Side-chain changes in a minibinder against a RES domain-containing protein

The starting design is a helical minibinder of 81 residues, modelled against a RES domain-containing protein from Pseudomonadota. All structures and effects described here are computational predictions, and none has been checked by experiment.

Target sequence: MEVYRLAHAKFADLSGKGGNYGAGRWHHKGYPVLYTASSRSLAALERFVHETAHTLPRLKMLTIWVPDNFTVKHYTEKQLPKGWDQLPDTFVSRDFGSTWLEGQKTAGLQIPSAIVKDEYNLLINPNHPDANTIKIVDEADFYYDPRLQRMIR

Starting design: GDEEDDAIDAALRRRLDDLRAQMEALYERYLSLTYEEYKEAVAAGFAEELYAGQQEYEDLWAAAQEVLEELERLRRRRARR

Here is the predicted structure of the unmutated complex.
Amino acid sequence: MEVYRLAHAKFADLSGKGGNYGAGRWHHKGYPVLYTASSRSLAALERFVHETAHTLPRLKMLTIWVPDNFTVKHYTEKQLPKGWDQLPDTFVSRDFGSTWLEGQKTAGLQIPSAIVKDEYNLLINPNHPDANTIKIVDEADFYYDPRLQRMIR
Amino acid sequence: GDEEDDAIDAALRRRLDDLRAQMEALYERYLSLTYEEYKEAVAAGFAEELYAGQQEYEDLWAAAQEVLEELERLRRRRARR
Repeated sequence: MEVYRLAHAKFADLSGKGGNYGAGRWHHKGYPVLYTASSRSLAALERFVHETAHTLPRLKMLTIWVPDNFTVKHYTEKQLPKGWDQLPDTFVSRDFGSTWLEGQKTAGLQIPSAIVKDEYNLLINPNHPDANTIKIVDEADFYYDPRLQRMIR
Repeated sequence: GDEEDDAIDAALRRRLDDLRAQMEALYERYLSLTYEEYKEAVAAGFAEELYAGQQEYEDLWAAAQEVLEELERLRRRRARR
């Protein structure tokens, strides 16, 4: 299957090293983790909501191939702890994702997007042995539509 | 008029800056822990304090969103003139 990540051009890789330097919805600080989305439009939307009014970075849309035998734990919205989709994110989802990262039972975690709940994110644990089987199969320069850029504050 | 709207805009932006400064301080104190540090703090009996810090951050975040909404309403009003 293919999943997508919109990344700063200087960090357009599969390492997930940004997780060492900052927390996210599904991880406490100090965990390498790769966030991907089920579609290019979801990847773009999820990044866009965090953009600021400063100089726009050069962005790359990564298409990442994931083998069919990739080990993935799938959770539906009903299976997730209450508050997983709260804004701002809380310890609830951070604990949930960090427990999965520490456990290393699967290479991937598939959960609903907090923004578009009928679509999904696939988190990939770079420290899982199977993580080296995924591949970047396309890398394209990405630019927000000018009408979207004017909305960034 | 324009002078009144400029004063309202400036006051809203000052409040936003203050809220963001408080949020940054709380984030550094309570929300930027490594998972090991977080687990150690919980085991040492500081869970209630951590969750109170998280709640305060959430409250400030909500207040900042209200200020951003006010700034957007002001922008729309000025654009219609």

The binder's first helix ends near target Phe91 and Arg94. Its second helix lies against target His28 and Tyr31 and the helical surface from Phe91 to Glu102. Its third helix also meets Phe91 and follows the target loop from Gln86 to Thr90. Each variant is made from the best design so far, called the working design, and is compared with it.

The first variant combines S32G and Y35W. Binder Ser32, in a loop, grazes target Lys29, while Tyr35, in the second helix, rests against target His28, Tyr31 and Ser98 and hydrogen-bonds to Thr99. The pair is predicted to bind more weakly and is set aside. No reliable pose emerges. Glycine may loosen the loop, or the larger ring may fit poorly in this setting, but the two effects cannot be separated.

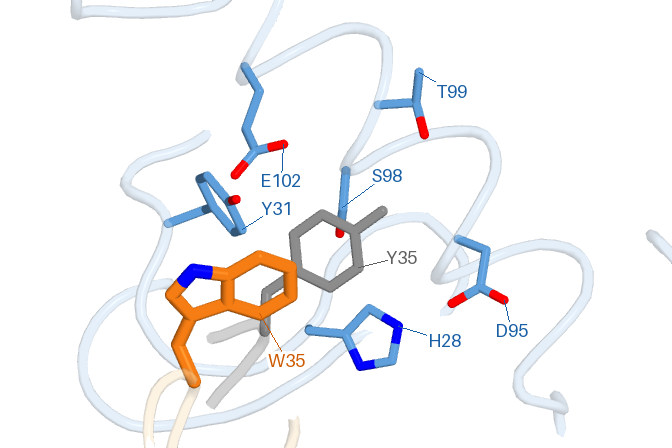
Y35W laid onto the earlier pose, with the old side chain gray, the new one orange, and target His28, Tyr31, Asp95, Ser98, Thr99 and Glu102 blue. In every panel, a dashed line is a polar contact in that particular model; the text goes by what most predictions agree on, which may be fewer bonds.

A47V and W61V both fall in the third helix. Binder Ala47 has no consistent target contact, whereas Trp61 covers target Leu87 and Pro88. This variant ranks worse and is dropped. Its placement is uncertain. Losing a broad ring over a nonpolar patch is a plausible cause, though A47V may contribute.

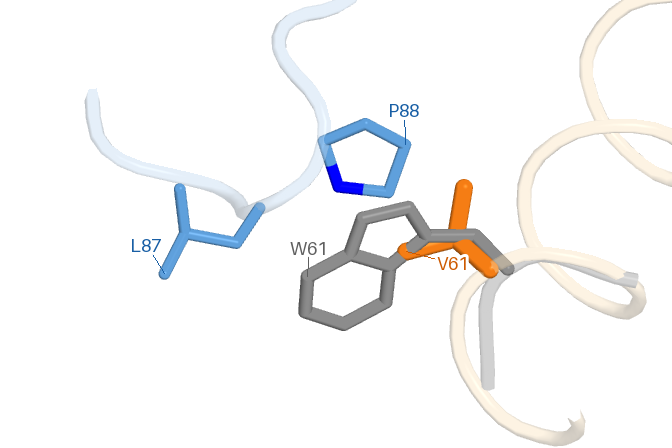
W61V laid onto the earlier pose, beside target Leu87 and Pro88.

Y35M puts a flexible chain in place of the binder ring that meets target His28, Tyr31, Ser98 and Thr99. Predicted affinity falls, so tyrosine stays. There is no dependable pose to inspect, but methionine may lack the flat surface this site seems to favor.

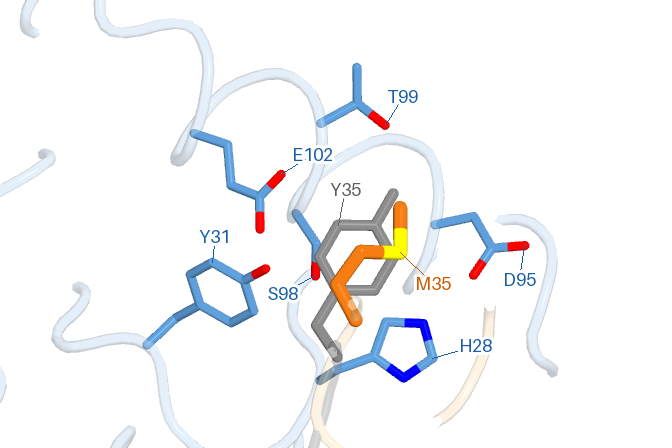
Y35M with target His28, Tyr31, Asp95, Ser98, Thr99 and Glu102.

Y57W enlarges a third-helix ring that leans on target Pro88. The change is predicted to impair binding and is not kept. The variant cannot be placed with confidence. Aromatic rings often stack well on proline, so the trouble may be the size or shape of tryptophan.

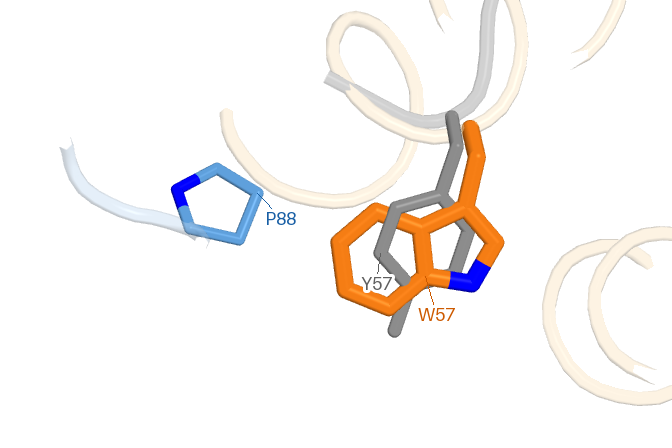
Y57W laid onto the earlier pose, beside target Pro88.

L31M alters the end of the first helix, where binder Leu31 touches target Phe91 and hydrogen-bonds through its backbone to Arg94. The result is a large predicted gain, and this becomes the working design. Met31 keeps both contacts, and binder Tyr27 now settles against target Arg94. The unbranched, more flexible methionine may let this helix seat more closely.

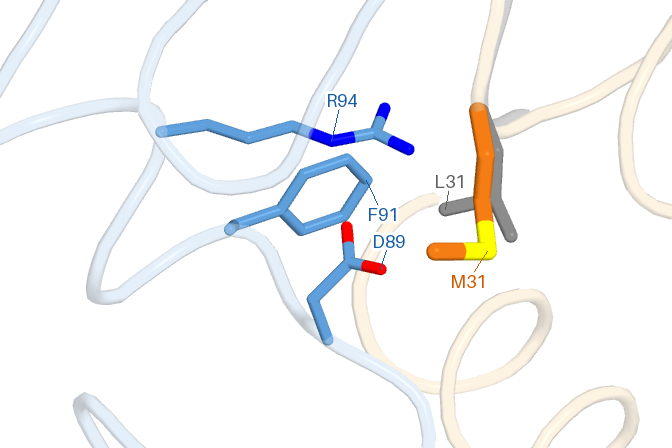
L31M with target Asp89, Phe91 and Arg94.

Y35H puts a smaller, more polar ring in the second helix. In the working design, binder Tyr35 touches target His28, Tyr31, Ser98 and Glu102, hydrogen-bonds to Thr99, and shares a backbone-to-backbone hydrogen bond with Lys29. Predicted affinity falls sharply, and the change is discarded. His35 still meets His28, Tyr31 and Ser98 and forms hydrogen bonds to Tyr31 and Glu102, but the bonds to Lys29 and Thr99 are gone. New polar contacts apparently cannot make up for a smaller ring and the lost backbone link.

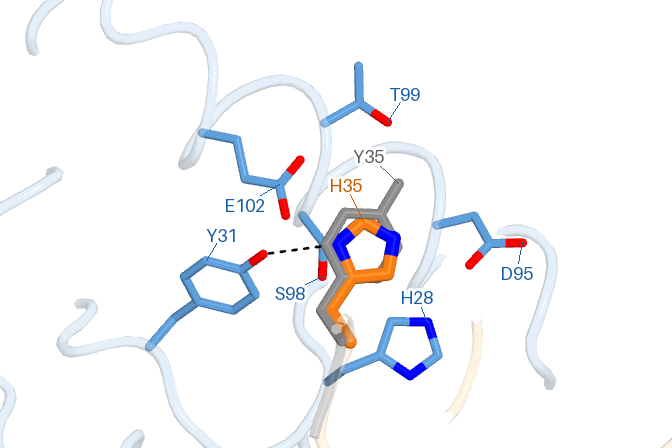
Y35H with target His28, Tyr31, Asp95, Ser98, Thr99 and Glu102.

R20Y replaces a first-helix arginine that only brushes target Arg153. The variant ranks worse, so arginine remains. Tyr20 finds no lasting partner on the target, and the contacts do not explain the loss.

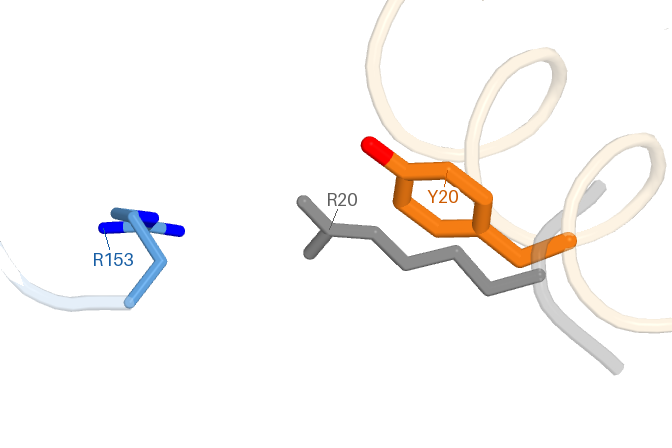
R20Y with target Arg153.

E58I changes a third-helix glutamate that hydrogen-bonds to target Gln86 and lies against Pro88. This variant is predicted to bind more tightly and becomes the working design. Ile58 gives up the hydrogen bond and touches both Pro88 and Thr90. A nonpolar side chain probably suits the proline surface better than a charged group, which is costly to shield from water.

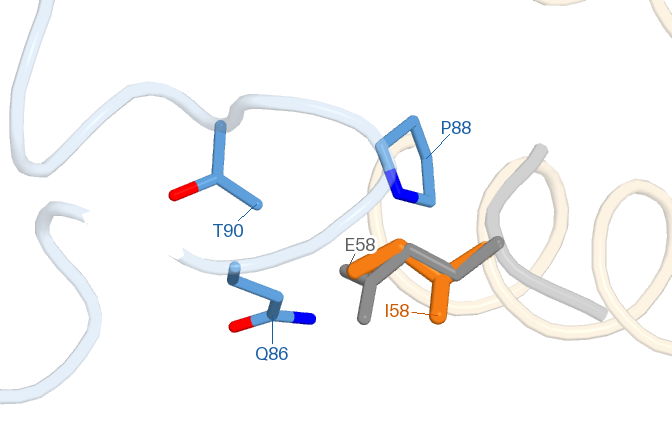
E58I with target Gln86, Pro88 and Thr90.

Y35W and V42K come together in the second helix. Binder Tyr35 still sits among target His28, Tyr31, Ser98 and Glu102, bonded to Lys29 and Thr99, while Val42 has no regular contact. Predicted affinity rises, and both changes are carried forward. Trp35 keeps the backbone bond to Lys29, lies against His28, Tyr31, Asp95 and Ser98, and hydrogen-bonds to Glu102 in place of Thr99. Lys42 forms a salt bridge with target Asp95, and binder Glu36 gains a hydrogen bond to target Tyr31. Either change could be responsible. Y35W also appears in the weaker-ranking first variant, with a different partner change and background, which shows why a pair's result cannot be assigned to one member.

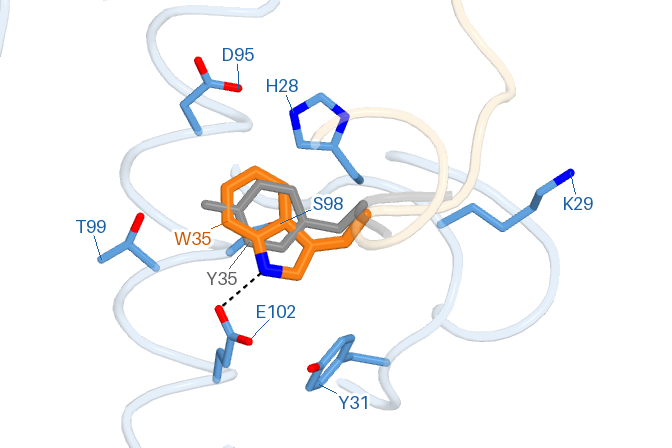
Y35W with target His28, Lys29, Tyr31, Asp95, Ser98, Thr99 and Glu102.

The next variant carries R20K and S32D. Binder Arg20 skims target Arg153, and Ser32 now makes a backbone hydrogen bond to target Lys29. Predicted binding is essentially unchanged, and the working design stands. Lys20 has no persistent contact, while Asp32 keeps the backbone bond and adds packing and a salt bridge with Lys29. If that charge pair is exposed, competition from water may cancel its benefit.

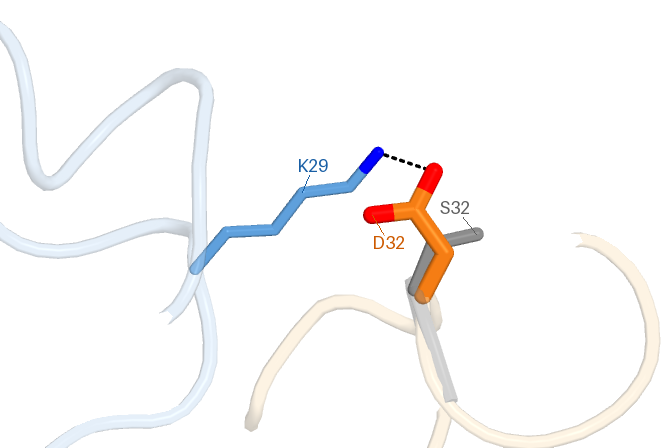
S32D with target Lys29.

E36A trims a second-helix glutamate that hydrogen-bonds to target Tyr31 but also sits near the negative charge of Glu102. The variant ranks about level and is not adopted. Ala36 makes no sustained contact, so the lost bond and the relieved repulsion may offset each other.

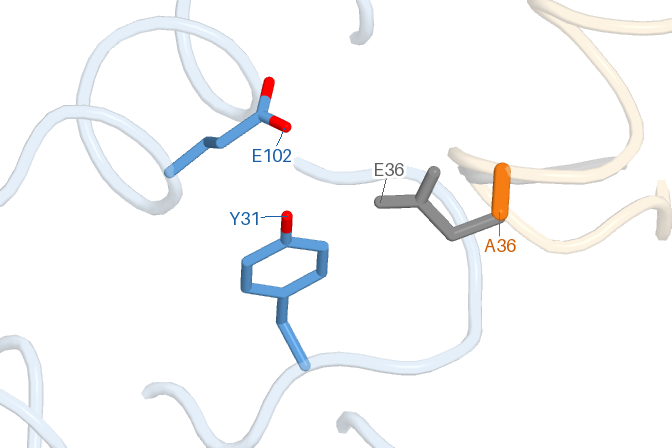
E36A with target Tyr31 and Glu102.

Y51F and Q54I remove polar groups from the third helix. Binder Tyr51 touches target Phe91, and Gln54 lies against Thr90 and Phe91 while hydrogen-bonding to the Phe91 backbone. The predicted loss is large, and neither change is kept. No trustworthy pose results. Isoleucine's side chain cannot make that hydrogen bond, which is a likely cause, although the missing tyrosine hydroxyl may also matter.

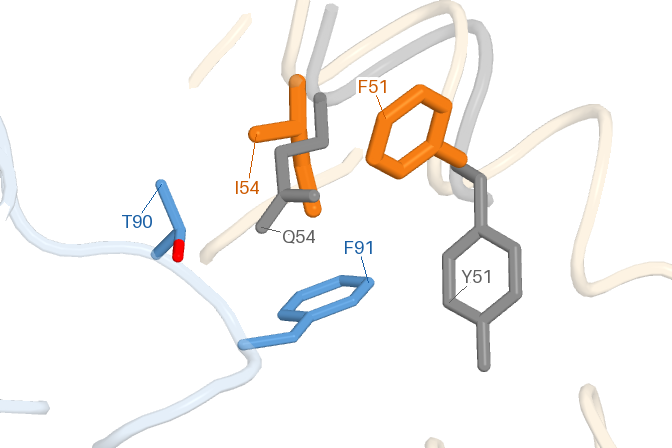
Q54I and Y51F with target Thr90 and Phe91.

Q54K changes only the glutamine that meets target Thr90 and Phe91. The variant is predicted to bind far more weakly and is dropped. Again the pose is uncertain. Lysine can donate hydrogen bonds but is longer and charged, so both results at this position fit a need for glutamine's neutral amide at the target backbone.

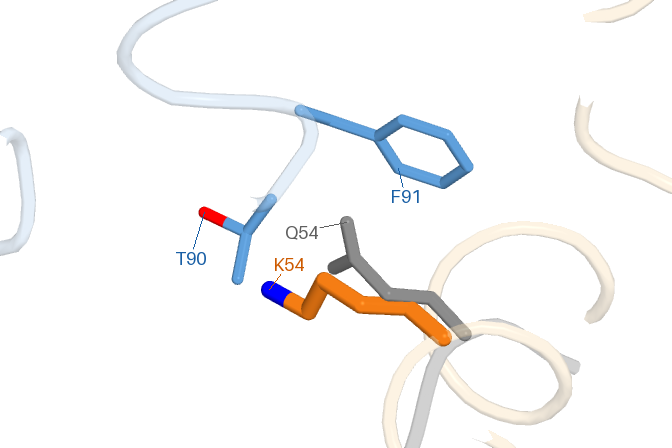
Q54K with target Thr90 and Phe91.

I58V and R75F both alter the third helix. Binder Ile58 contacts target Pro88 and Thr90, and Arg75 has no stable partner on the target. Predicted affinity holds about steady, and the working design is retained. Val58 touches only Pro88, and Phe75 makes no consistent contact. This suggests that nonpolar cover of the proline matters more than reaching Thr90.

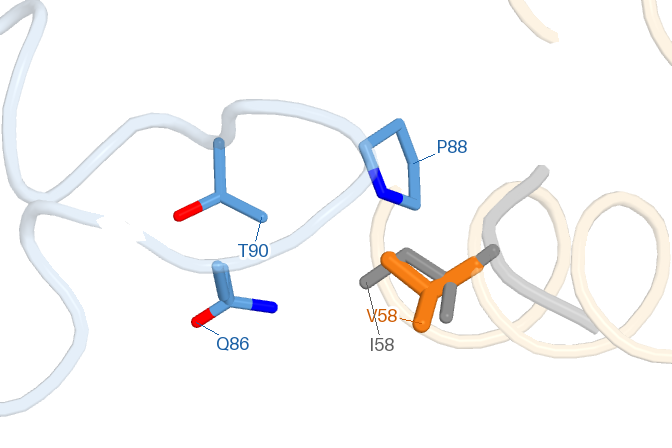
I58V with target Gln86, Pro88 and Thr90.

Y38Q replaces a second-helix tyrosine that nestles against target His28, Phe91 and Asp95 and hydrogen-bonds to Asp95. The change is predicted to impair binding, so tyrosine stays. Gln38 still touches His28 and Phe91 but loses Asp95. Binder Leu50 gains contact with Phe91, while binder Tyr27 loses its packing against target Arg94, and binder Glu36 its bond to target Tyr31. The ring probably helps position its neighbors as well as reaching Asp95.

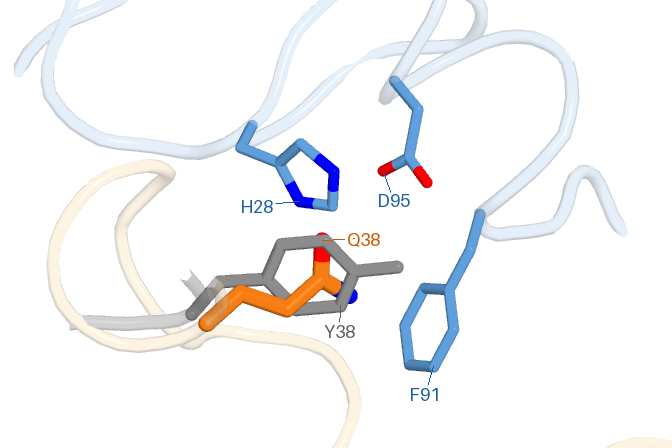
Y38Q with target His28, Phe91 and Asp95.

I58L moves the branch point of the binder side chain lying on target Pro88 and Thr90. There is no clear predicted gain or loss, and isoleucine is kept. Leu58 touches the same residues, so the exact shape of this nonpolar group seems to matter little.

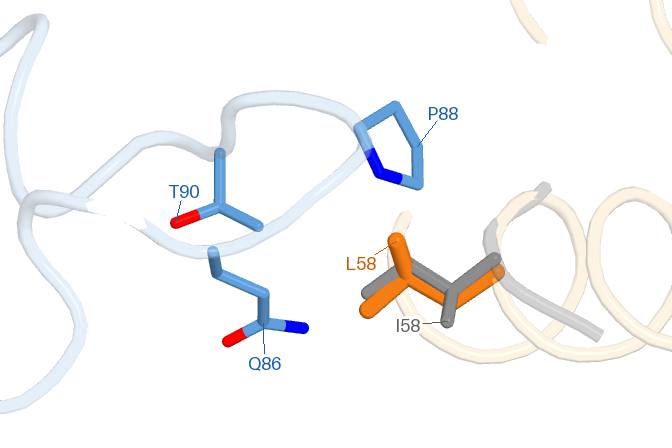
I58L with target Gln86, Pro88 and Thr90.

R75E reverses the charge of a third-helix residue with no regular target contact. The variant ranks about the same and is not carried forward. Glu75 forms a salt bridge with target Arg153, but a charge pair at the very end of the target chain may be too mobile and exposed to add much.

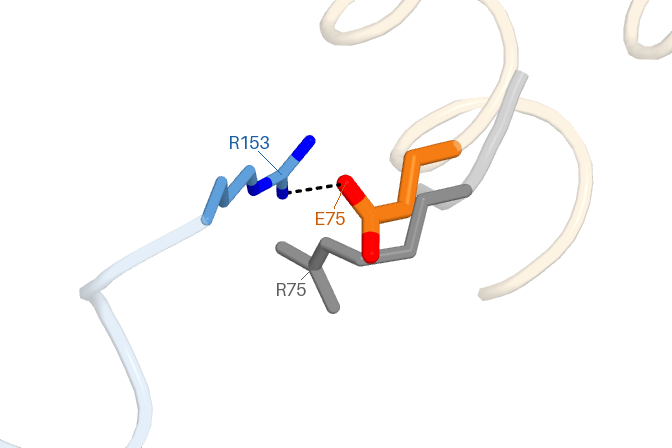
R75E with target Arg153.

The best design overall carries L31M, Y35W, V42K and E58I. It is predicted to bind far more tightly than the starting design, and its interface is modelled with confidence.

Final design: GDEEDDAIDAALRRRLDDLRAQMEALYERYMSLTWEEYKEAKAAGFAEELYAGQQEYIDLWAAAQEVLEELERLRRRRARR

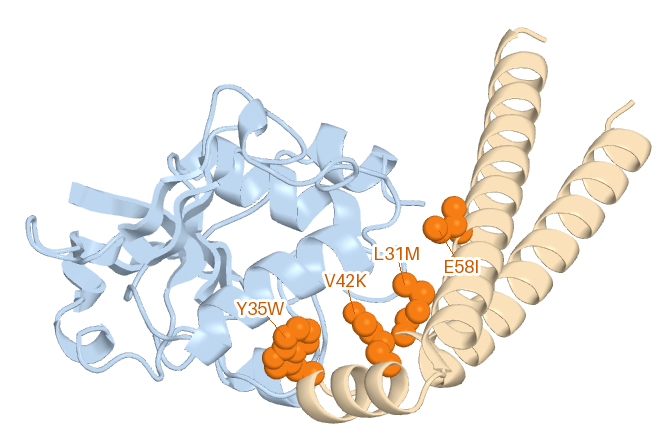
The whole final complex, with the target pale blue, the binder pale orange, and side chains that differ from the start as orange spheres.

The predictions favor a binder that surrounds target Phe91, here with Met31, Tyr38, Tyr51 and Gln54. Methionine at binder position 31 gives the largest predicted gain, position 54 appears to need a neutral amide that reaches the target backbone, and position 38 favors a ring with a hydroxyl for target Asp95. Beside target His28 and Tyr31, binder position 35 favors a large aromatic side chain, with tryptophan ranking best when accompanied by Lys42 opposite Asp95. Around target Pro88, the preferred set is binder Tyr57, Trp61 and an aliphatic residue at 58, whether isoleucine, leucine or probably valine.

The predictions argue against histidine or methionine at binder position 35, glutamine at 38, tryptophan at 57, tyrosine at 20 and replacement of Gln54. Less certainly, they also argue against shrinking Trp61. Extra salt bridges to target Lys29 or Arg153 bring no evident predicted benefit, so well-fitted packing and hydrogen bonds to the target backbone appear to come first.